Mutations in a nanobody designed against an antibiotic biosynthesis monooxygenase domain-containing protein from Actinomycetes

Target sequence: MSAVIVVATISPQPGKEDEVRAAILTAIDKVHQEPGCELYALHQSATGNEFVMIEKWETADALKVHGGAPALTELGGAIGGLLAGPLDVKTFTAVPAGDADKGAL

Starting nanobody, numbered sequentially rather than by an antibody scheme: EVQLVESGGGLVQPGGSLRLSCTASGMISNSLVMGWYRQAPGNQRELAATIESDGKIEYADSVKGRFTISRDKNTVYLQMNSLKPEDTAVYYCHLRWIKEDLAGQWYWGQGTQVTVSS

Predicted complex (target, then binder):
């Protein structure tokens, strides 16, 4: 079984970016304690109006468990009224190349 | 495109009952986590109940024993009994569409008002 990389795109309503960021930061502490979480890292777009969570999960099963975990349930409540559109989740498998530290997550 | 159609809200006296329903259209199958969140004025949206396609259910502590979630394919129901003024809120249908590869999207309905008042 291989690690799963996730890219989740979160698009706050205009003017709600700071509130969304604060809610996500609170969830991060809990997600980092979940079994199989190897990376859960928030990124903000250069224009400030969009976030991307880049994640690494040890197995697909760990990601499935994460999908129903309390941190996401609480996050959904905190940000559900603050988004401009649907939260989007895409999954990937790494294609390692080159330097081990630079070419894979 | 997924659309959520909600119904069943309204005004009811304390101790009364209401049944909410929500149908997801634009999808045919896949693993779905469906449920209900609620939002009282001035508060954040909070979980009321969720149900997964395999039957796994979660309730908020504040509604356990009074609310019952159930599901028939792409329709989720929330039976709300012994309603209290504290249950007054807009109730939002929530759906997480999860594909076989665990990719997907999170959706919200437009909300239905539940008011518990004398």
């Amino acid at each position: 079984m291989s690690a799963v990389i996730v890219v989740a795109t979160i698009s706050p309503q205009p003017g709600k970016e700071d509130e969304v960021r604060a809610a996500i930061l609170t969830a991060i502490d809990k997600v980092h304690q979940e079994p199989g979480c190897e990376l859960y890292a928030l990124h903000q777009s250069a224009t400030g109006n969009e976030f991307v969570m880049i994640e690494k999960w040890e197995t697909a099963d760990a990601l499935k468990v994460h999908g129903g975990a309390p941190a996401l349930t609480e996050l959904g409540g905190a940000i559900g009224g603050l988004l401009a559109g649907p939260l989007d989740v895409k999954t990937f498998t790494a294609v390692p190349a080159g330097d081990a530290d630079k070419g894979a997550l | 495109e997924v659309q959520l159609v909600e119904s069943g809200g309204g005004l009811v006296q304390p101790g009364g009952s209401l049944r909410l329903s929500c149908t997801a259209s634009g999808m045919i199958s896949n693993s779905l986590v469906m449920g209900w969140y609620r939002q009282a004025p001035g508060n954040q949206r909070e979980l009321a109940a969720t149900i997964e396609s395999d039957g796994k259910i979660e309730y908020a502590d504040s509604v356990k024993g009074r609310f019952t979630i159930s599901r028939d394919k792409n329709t989720v129901y929330l039976q709300m009994n012994s309603l209290k003024p504290e249950d007054t809120a807009v109730y939002y249908c929530h759906l997480r569409w999860i594909k076989e590869d665990l990719a997907g999207q999170w959706y919200w309905g437009q909300g239905t008002q539940v008011t518990v008042s004398s």

All structures and outcomes below were computed, not measured, and may not reflect real binding.

The first mutant carried glycine in place of Asn30, isoleucine in place of Gly104 and isoleucine in place of Gln105. Against the starting design, it likely won on predicted binding. In the nanobody's CDR3, Gly104 and Gln105 had only grazed the target near Leu87. Ile104 now packed against the target's Leu63 and Gly67, while Ile105 and the unchanged Ala103 met its Val89. Position 30, in CDR1, made no steady contact either way. Covering exposed nonpolar surface plausibly explained the gain, and all three mutations were kept.

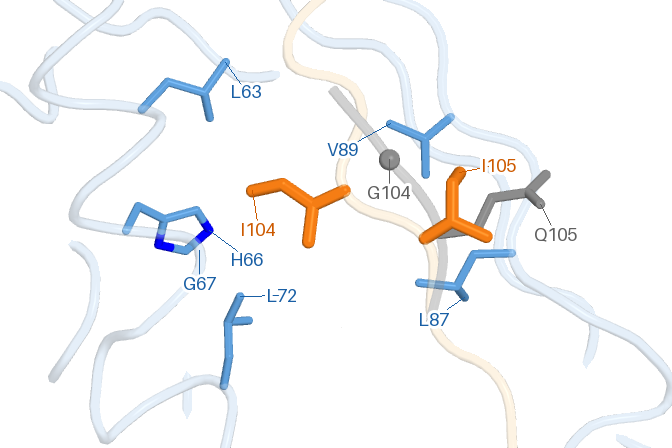
Isoleucine in place of Gly104 and Gln105 near target Leu63, Gly67 and Val89, with the old binder overlaid on the new pose (old side chains gray, new orange, target blue). Throughout, dashed lines are the polar contacts of just the one model drawn; a bond that most other predictions lack is treated as absent in the text.

With isoleucine in place of Ser31, methionine in place of Ile98 and phenylalanine in place of Trp106, the modelled nanobody was seemingly a weaker binder than the best design so far. Trp106, in CDR3, had covered the target's Leu72, Leu75, Gly76, Ile79 and Leu87, whereas the smaller ring reached only Leu72 and Leu87. Met98 shifted from target Gly67 to Leu63 and Lys64, and Ile31 made no steady contact. The nanobody's Arg45 and Asp101 also lost hydrogen bonds, which may have outweighed new contacts from its Leu32 and Arg96. The mutant was set aside.

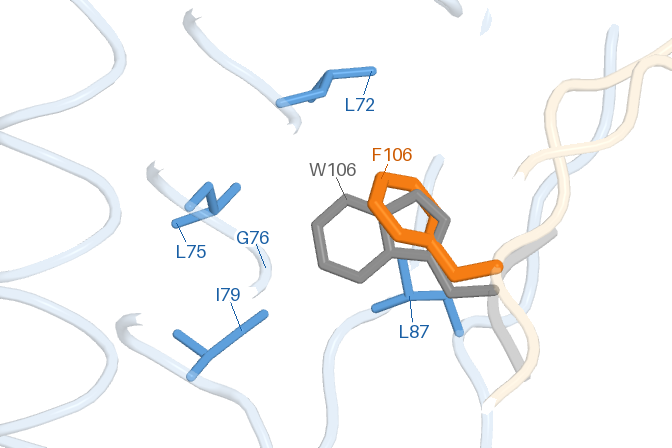
Phenylalanine in place of Trp106, with target Leu72, Leu75, Gly76, Ile79 and Leu87.

Aspartate in place of Glu58, methionine in place of Ile98 and phenylalanine in place of Trp106 gave a mutant predicted to bind much less strongly than the best design so far. The model could not place it reliably on the target. Glu58, in CDR2, had made no steady contact, and the other two mutations had just yielded a defined complex, so contacts did not explain the size of the drop.

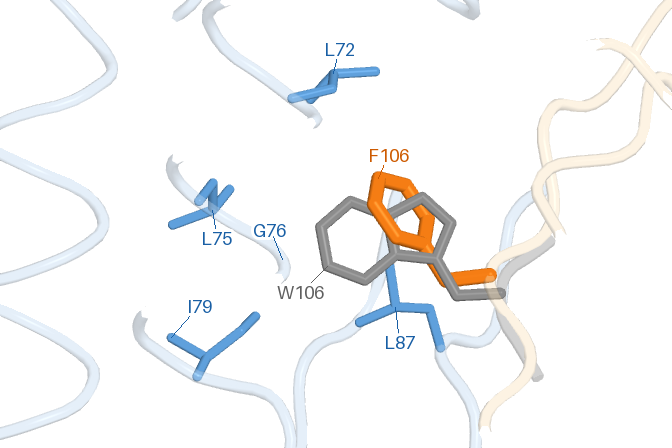
Phenylalanine in place of Trp106, beside target Leu72, Gly76 and Leu87.

Against the best design so far, isoleucine in place of Leu102, phenylalanine in place of Ile105 and aspartate in place of Trp106 likely lost heavily on computed binding. No dependable complex emerged. Leu102 had rested on the target's Ala60, Leu63 and Lys64, and Ile105 on its Val89. Putting a carboxylate into the leucine-rich patch that Trp106 had covered was probably costly, although the other two mutations could also have disturbed packing.

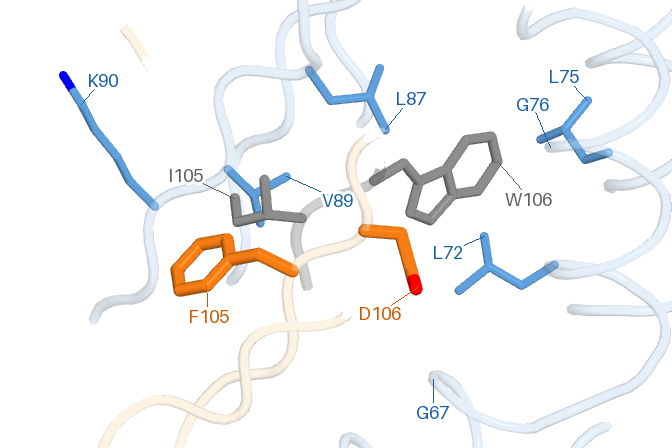
Aspartate in place of Trp106 and phenylalanine in place of Ile105, with target Leu72, Leu87 and Val89.

Modelled with tryptophan in place of Arg96 and histidine in place of Ala103, the nanobody was seemingly a far weaker binder. Its position on the target became uncertain. Arg96, in CDR3, had hydrogen-bonded to the target's Thr73 and to the backbone of its Gly67. A rigid indole could hardly reproduce the reach and multiple donors of arginine, and histidine may have crowded the spot where Ala103 met target Val89.

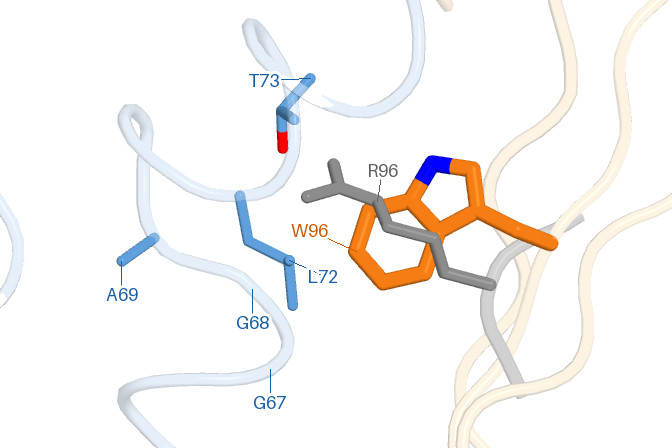
Tryptophan in place of Arg96, with target Gly67, Leu72 and Thr73.

The mutant with serine in place of Arg96, tyrosine in place of Leu102 and glutamine in place of Ala103 was predicted to bind far less strongly than the best design so far. It found no convincing binding mode. Serine was probably too short to bridge the target's Gly67 and Thr73, while the other mutations brought larger, more polar groups to its Leu63 and Val89.

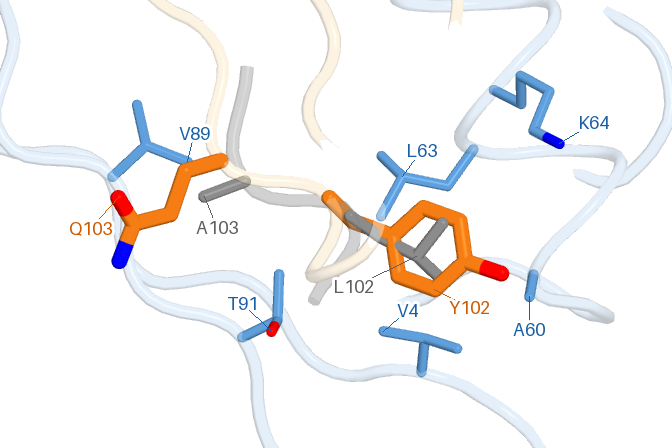
Tyrosine in place of Leu102 and glutamine in place of Ala103, with target Ala60, Leu63, Lys64 and Val89.

Against the best design so far, methionine in place of Leu102 with valine in place of Ile104 likely lost by a wide margin on predicted binding. The complex could not be modelled with confidence. Both original residues had packed against the target's Leu63, and both replacements were nonpolar, which suggested that shape mattered here as well as hydrophobicity.

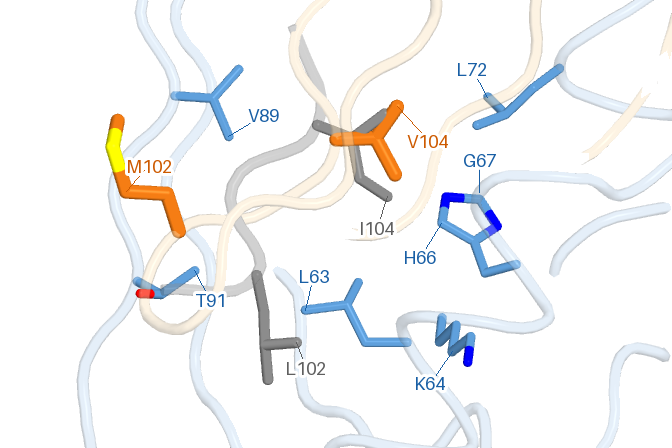
Methionine in place of Leu102 and valine in place of Ile104, with target Leu63, Lys64 and Gly67.

With leucine in place of Ile57, arginine in place of Lys99 and phenylalanine in place of Trp106, the modelled nanobody was seemingly a stronger binder. Lys99, in CDR3, had made no steady contact, but Arg99 hydrogen-bonded to the backbone of the target's Val89. The nanobody's Leu102 also gained target Val4, and position 57, in CDR2, still had no steady partner. Phe106 retained only target Leu72 and Gly76, and nanobody Arg45 lost a hydrogen bond to target Gly80. The new contacts may have more than compensated, and this became the best design so far.

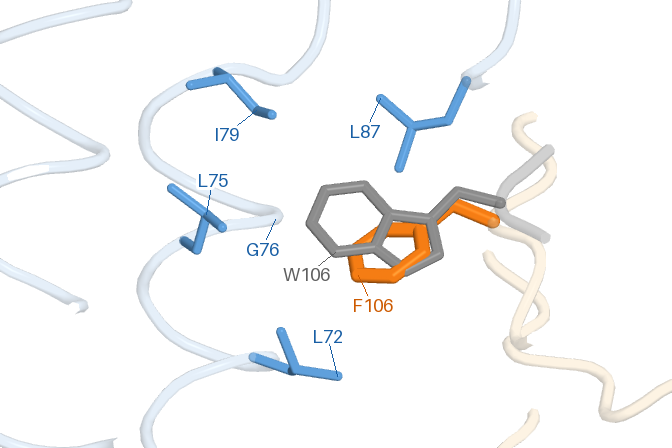
Phenylalanine in place of Trp106, near target Leu72, Leu75, Gly76 and Ile79.

Lysine in place of Leu32, methionine in place of Arg99 and leucine in place of Phe106 produced a mutant expected to bind much less strongly than the best design so far. It had no reliable orientation on the target. Methionine could not supply the side-chain hydrogen bond to target Val89, leucine offered less surface to target Leu72 and Gly76, and lysine put a charge where CDR1 had touched target Gly67. Any of these could have contributed.

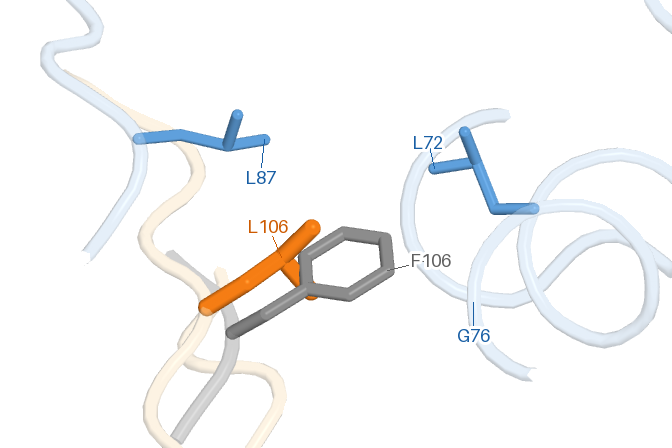
Leucine in place of Phe106, with target Leu72, Gly76 and Leu87.

Against the best design so far, glutamate in place of Arg99 with serine in place of Asp101 likely lost badly on modelled binding. No trustworthy pose was obtained. Glutamate could not donate arginine's hydrogen bond to the target's Val89. Asp101 had bonded to target Thr91 through its own backbone, which serine retained, so any effect there was probably indirect, perhaps through the shape of CDR3.

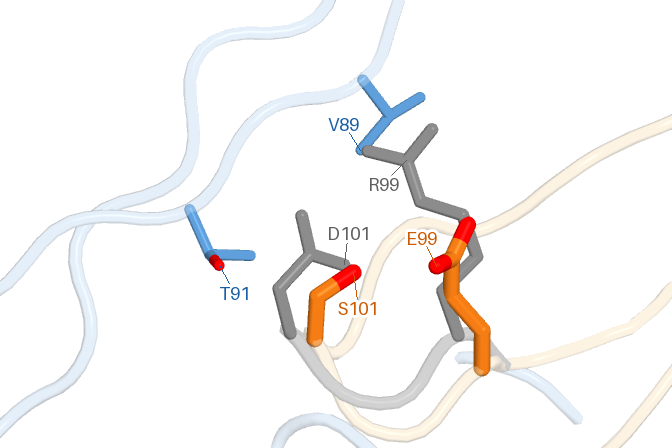
Serine in place of Asp101 and glutamate in place of Arg99, with target Val89 and Thr91.

Modelled with aspartate in place of Ser29, isoleucine in place of Ser31 and methionine in place of Ile98, the nanobody was seemingly a stronger binder. In this design Ile98 had packed only against the target's Lys64, and the longer, flexible methionine reached Leu63 too. Neither CDR1 position made steady contact, and nanobody Trp108 lost target Gly80. All three mutations were carried forward. Ile31, Met98 and Phe106 had earlier fared worse together, so their value apparently depended on the surrounding sequence.

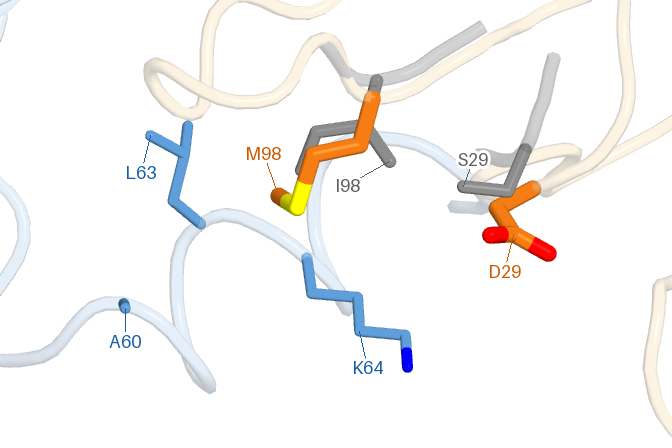
Methionine in place of Ile98 and aspartate in place of Ser29, with target Ala60, Leu63 and Lys64.

The mutant with isoleucine in place of Leu32, phenylalanine in place of Leu102 and valine in place of Ile104 was predicted to bind far less strongly than the best design so far. Ile32 lost the target's Lys64 and barely reached Gly67, Phe102 kept target Ala60 but lost Val4, and Val104 kept target Gly67 but lost Leu63. The nanobody's Met98 also left target Leu63, and its Arg96 and Phe106 each lost a leucine contact. The altered shapes seemed to loosen packing across the site.

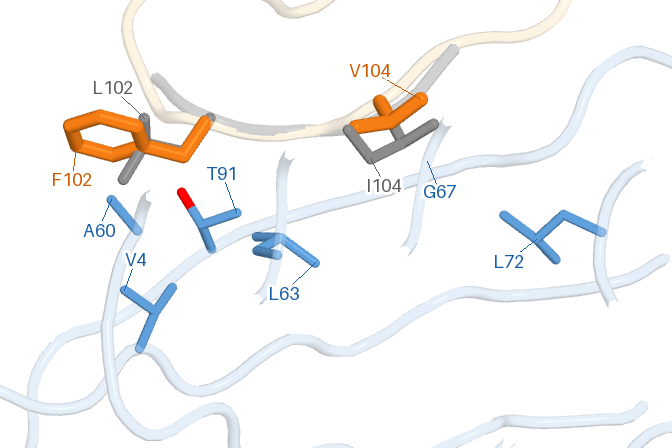
Phenylalanine in place of Leu102 and valine in place of Ile104, with target Val4, Ala60, Leu63 and Gly67.

Against the best design so far, glutamine in place of Glu52, threonine in place of Leu57 and isoleucine in place of Met98 likely tied on predicted binding. Position 52, in CDR2, still only brushed the target's Gly68, and position 57 had no steady partner. Ile98 gave up target Leu63, while nanobody Val33 gained target Gly68. Methionine's extra reach was evidently not essential here, but the mutations were not adopted.

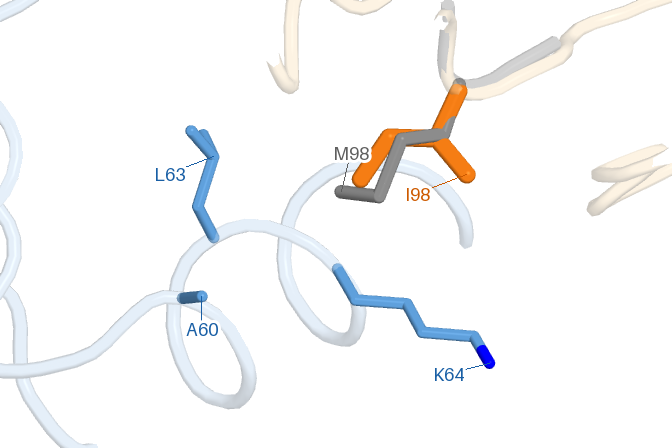
Isoleucine in place of Met98, with target Ala60, Leu63 and Lys64.

With isoleucine in place of Val33, asparagine in place of Asp101 and tyrosine in place of Phe106, the modelled nanobody was seemingly a much weaker binder. Ile33, like valine, only grazed the target, Asn101 kept the backbone bond to target Thr91, and Tyr106 lay on target Leu72 and Leu87 as phenylalanine had. However, nanobody Arg99 lost its bond to target Val89, and Arg96 its packing on target Thr73, while Trp108 regained target Gly80. A hydroxyl among leucines may have been unfavorable, but the contacts explained so large a drop only in part.

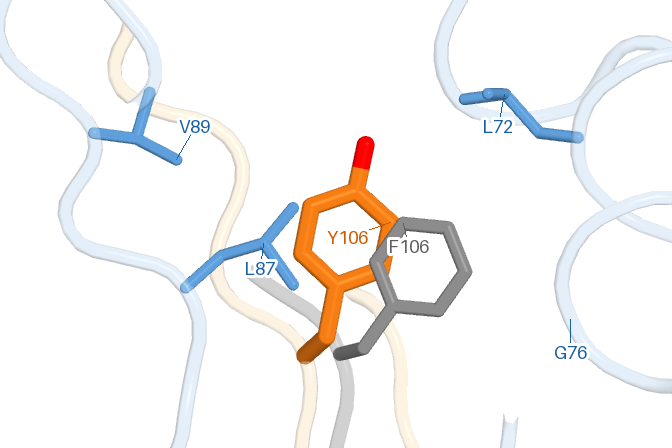
Tyrosine in place of Phe106, with target Leu72, Gly76, Leu87 and Val89.

Leucine in place of Arg96, aspartate in place of Ala103 and tryptophan in place of Ile104 gave a mutant expected to bind far less strongly than the best design so far. Its placement was unreliable. Leucine could not form arginine's hydrogen bonds to the target's Gly67 and Thr73, aspartate brought charge toward target Val89, and tryptophan may have been too bulky beside target Leu63.

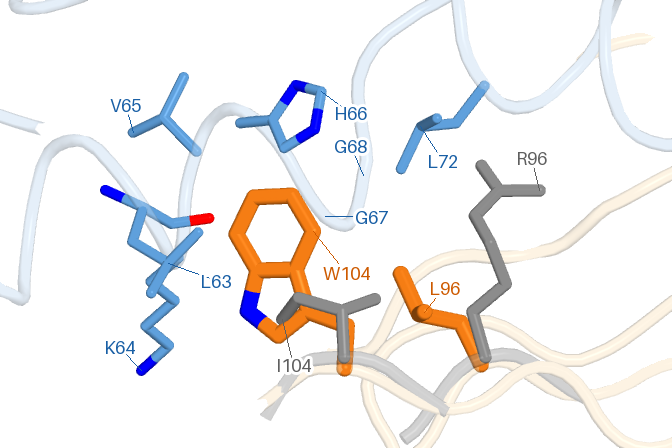
Tryptophan in place of Ile104 and leucine in place of Arg96, overlaid on the earlier pose with target Leu63, Gly67 and Leu72.

Against the best design so far, asparagine in place of Gly30, alanine in place of Ser53 and lysine in place of Leu57 likely tied on computed binding. Asn30 just brushed the target's Lys64, the two CDR2 positions still made no steady contact, and nanobody Val33 picked up target Gly68. These peripheral positions appeared tolerant, and the previous design was retained.

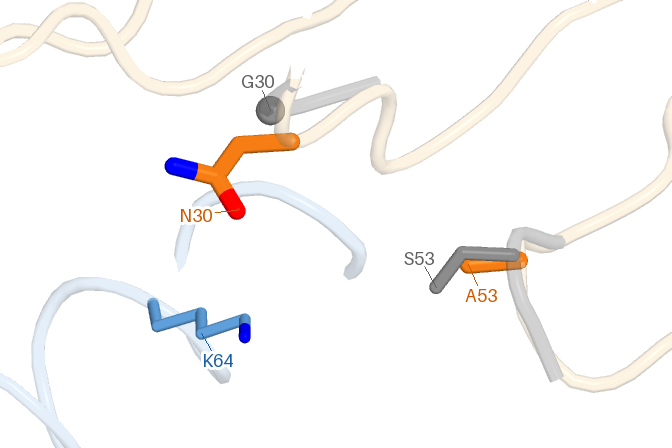
Asparagine in place of Gly30 and alanine in place of Ser53, with target Lys64.

Modelled with threonine in place of Glu52 and methionine in place of Arg96, the nanobody was seemingly a far weaker binder. No well-defined complex resulted. Glu52 had hardly touched the target and had tolerated glutamine, making position 96 the likelier cause. Methionine could mimic arginine's nonpolar stem against target Leu72 and Thr73, but not its hydrogen bonds.

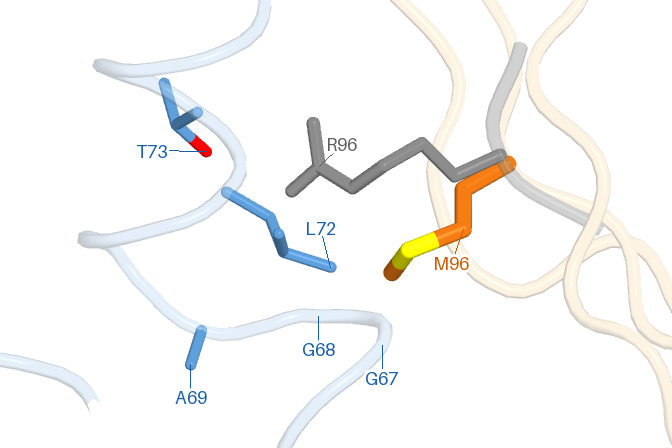
Methionine in place of Arg96, overlaid on the earlier pose with target Gly67, Leu72 and Thr73.

The mutant with glycine in place of Ser53 and arginine in place of Trp97 was predicted to bind more strongly than the best design so far. Neither position, in CDR2 and CDR3 respectively, touched the target steadily before or after, and nanobody Phe106 lost target Leu87. The contacts therefore did not explain the gain. Both mutations were kept.

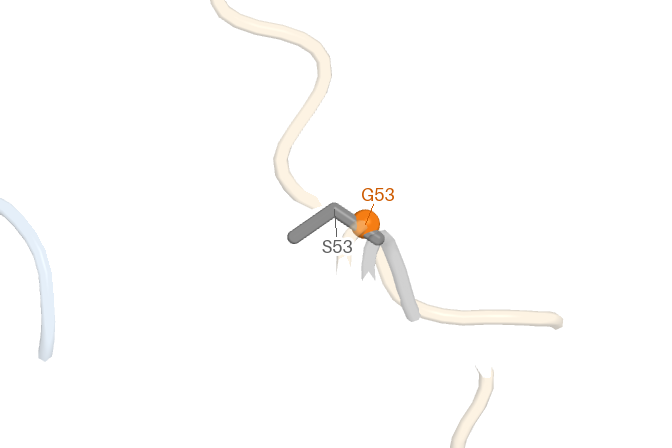
Glycine in place of Ser53, with no target residue close enough to draw.

This last mutant was the best overall, with a confidently modelled interface and far better predicted binding than the starting nanobody.

Final sequence: EVQLVESGGGLVQPGGSLRLSCTASGMIDGILVMGWYRQAPGNQRELAATIEGDGKLEYADSVKGRFTISRDKNTVYLQMNSLKPEDTAVYYCHLRRMREDLAIIFYWGQGTQVTVSS

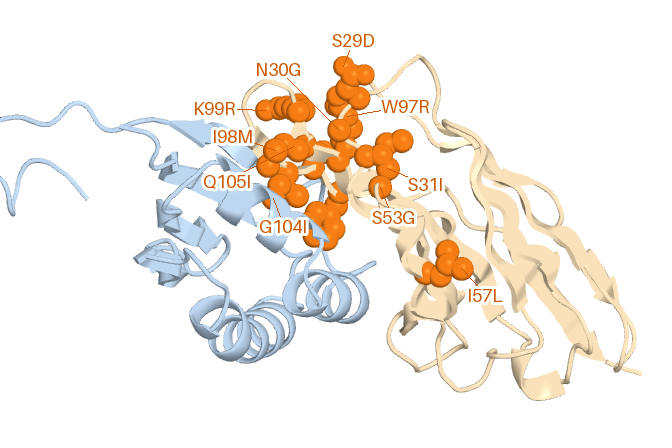
The final complex, with the target pale blue, the nanobody pale orange and side chains that differ from the start as orange spheres.

Overall, the predictions favored a CDR3 that combined close nonpolar packing with a few hydrogen bonds. Arg96 bridged the target's Gly67 and Thr73, Arg99 bonded to the backbone of target Val89, and the backbone of Asp101 met target Thr91. Aliphatic side chains did much of the packing: Leu102 on target Val4 and Ala60, Ile104 on target Leu63 and Gly67, and Ala103 and Ile105 on target Val89. Methionine or isoleucine at 98, and Leu32, suited the helix around target Lys64, while phenylalanine or tryptophan at 106 suited target Leu72. The nanobody's unchanged framework residues Tyr37, Gln44, Arg45, Leu47 and Trp108 held the target from Thr73 to Gly80.

The predictions disfavored replacing Arg96, Arg99 or Asp101, reshaping Leu32, Leu102 or Ile104, putting larger polar groups at 103, and using aspartate, leucine or tyrosine at 106. Nanobody positions 30, 53 and 57 were more permissive. Because every mutant combined several mutations, these preferences remained inferences from recurring patterns, not isolated effects.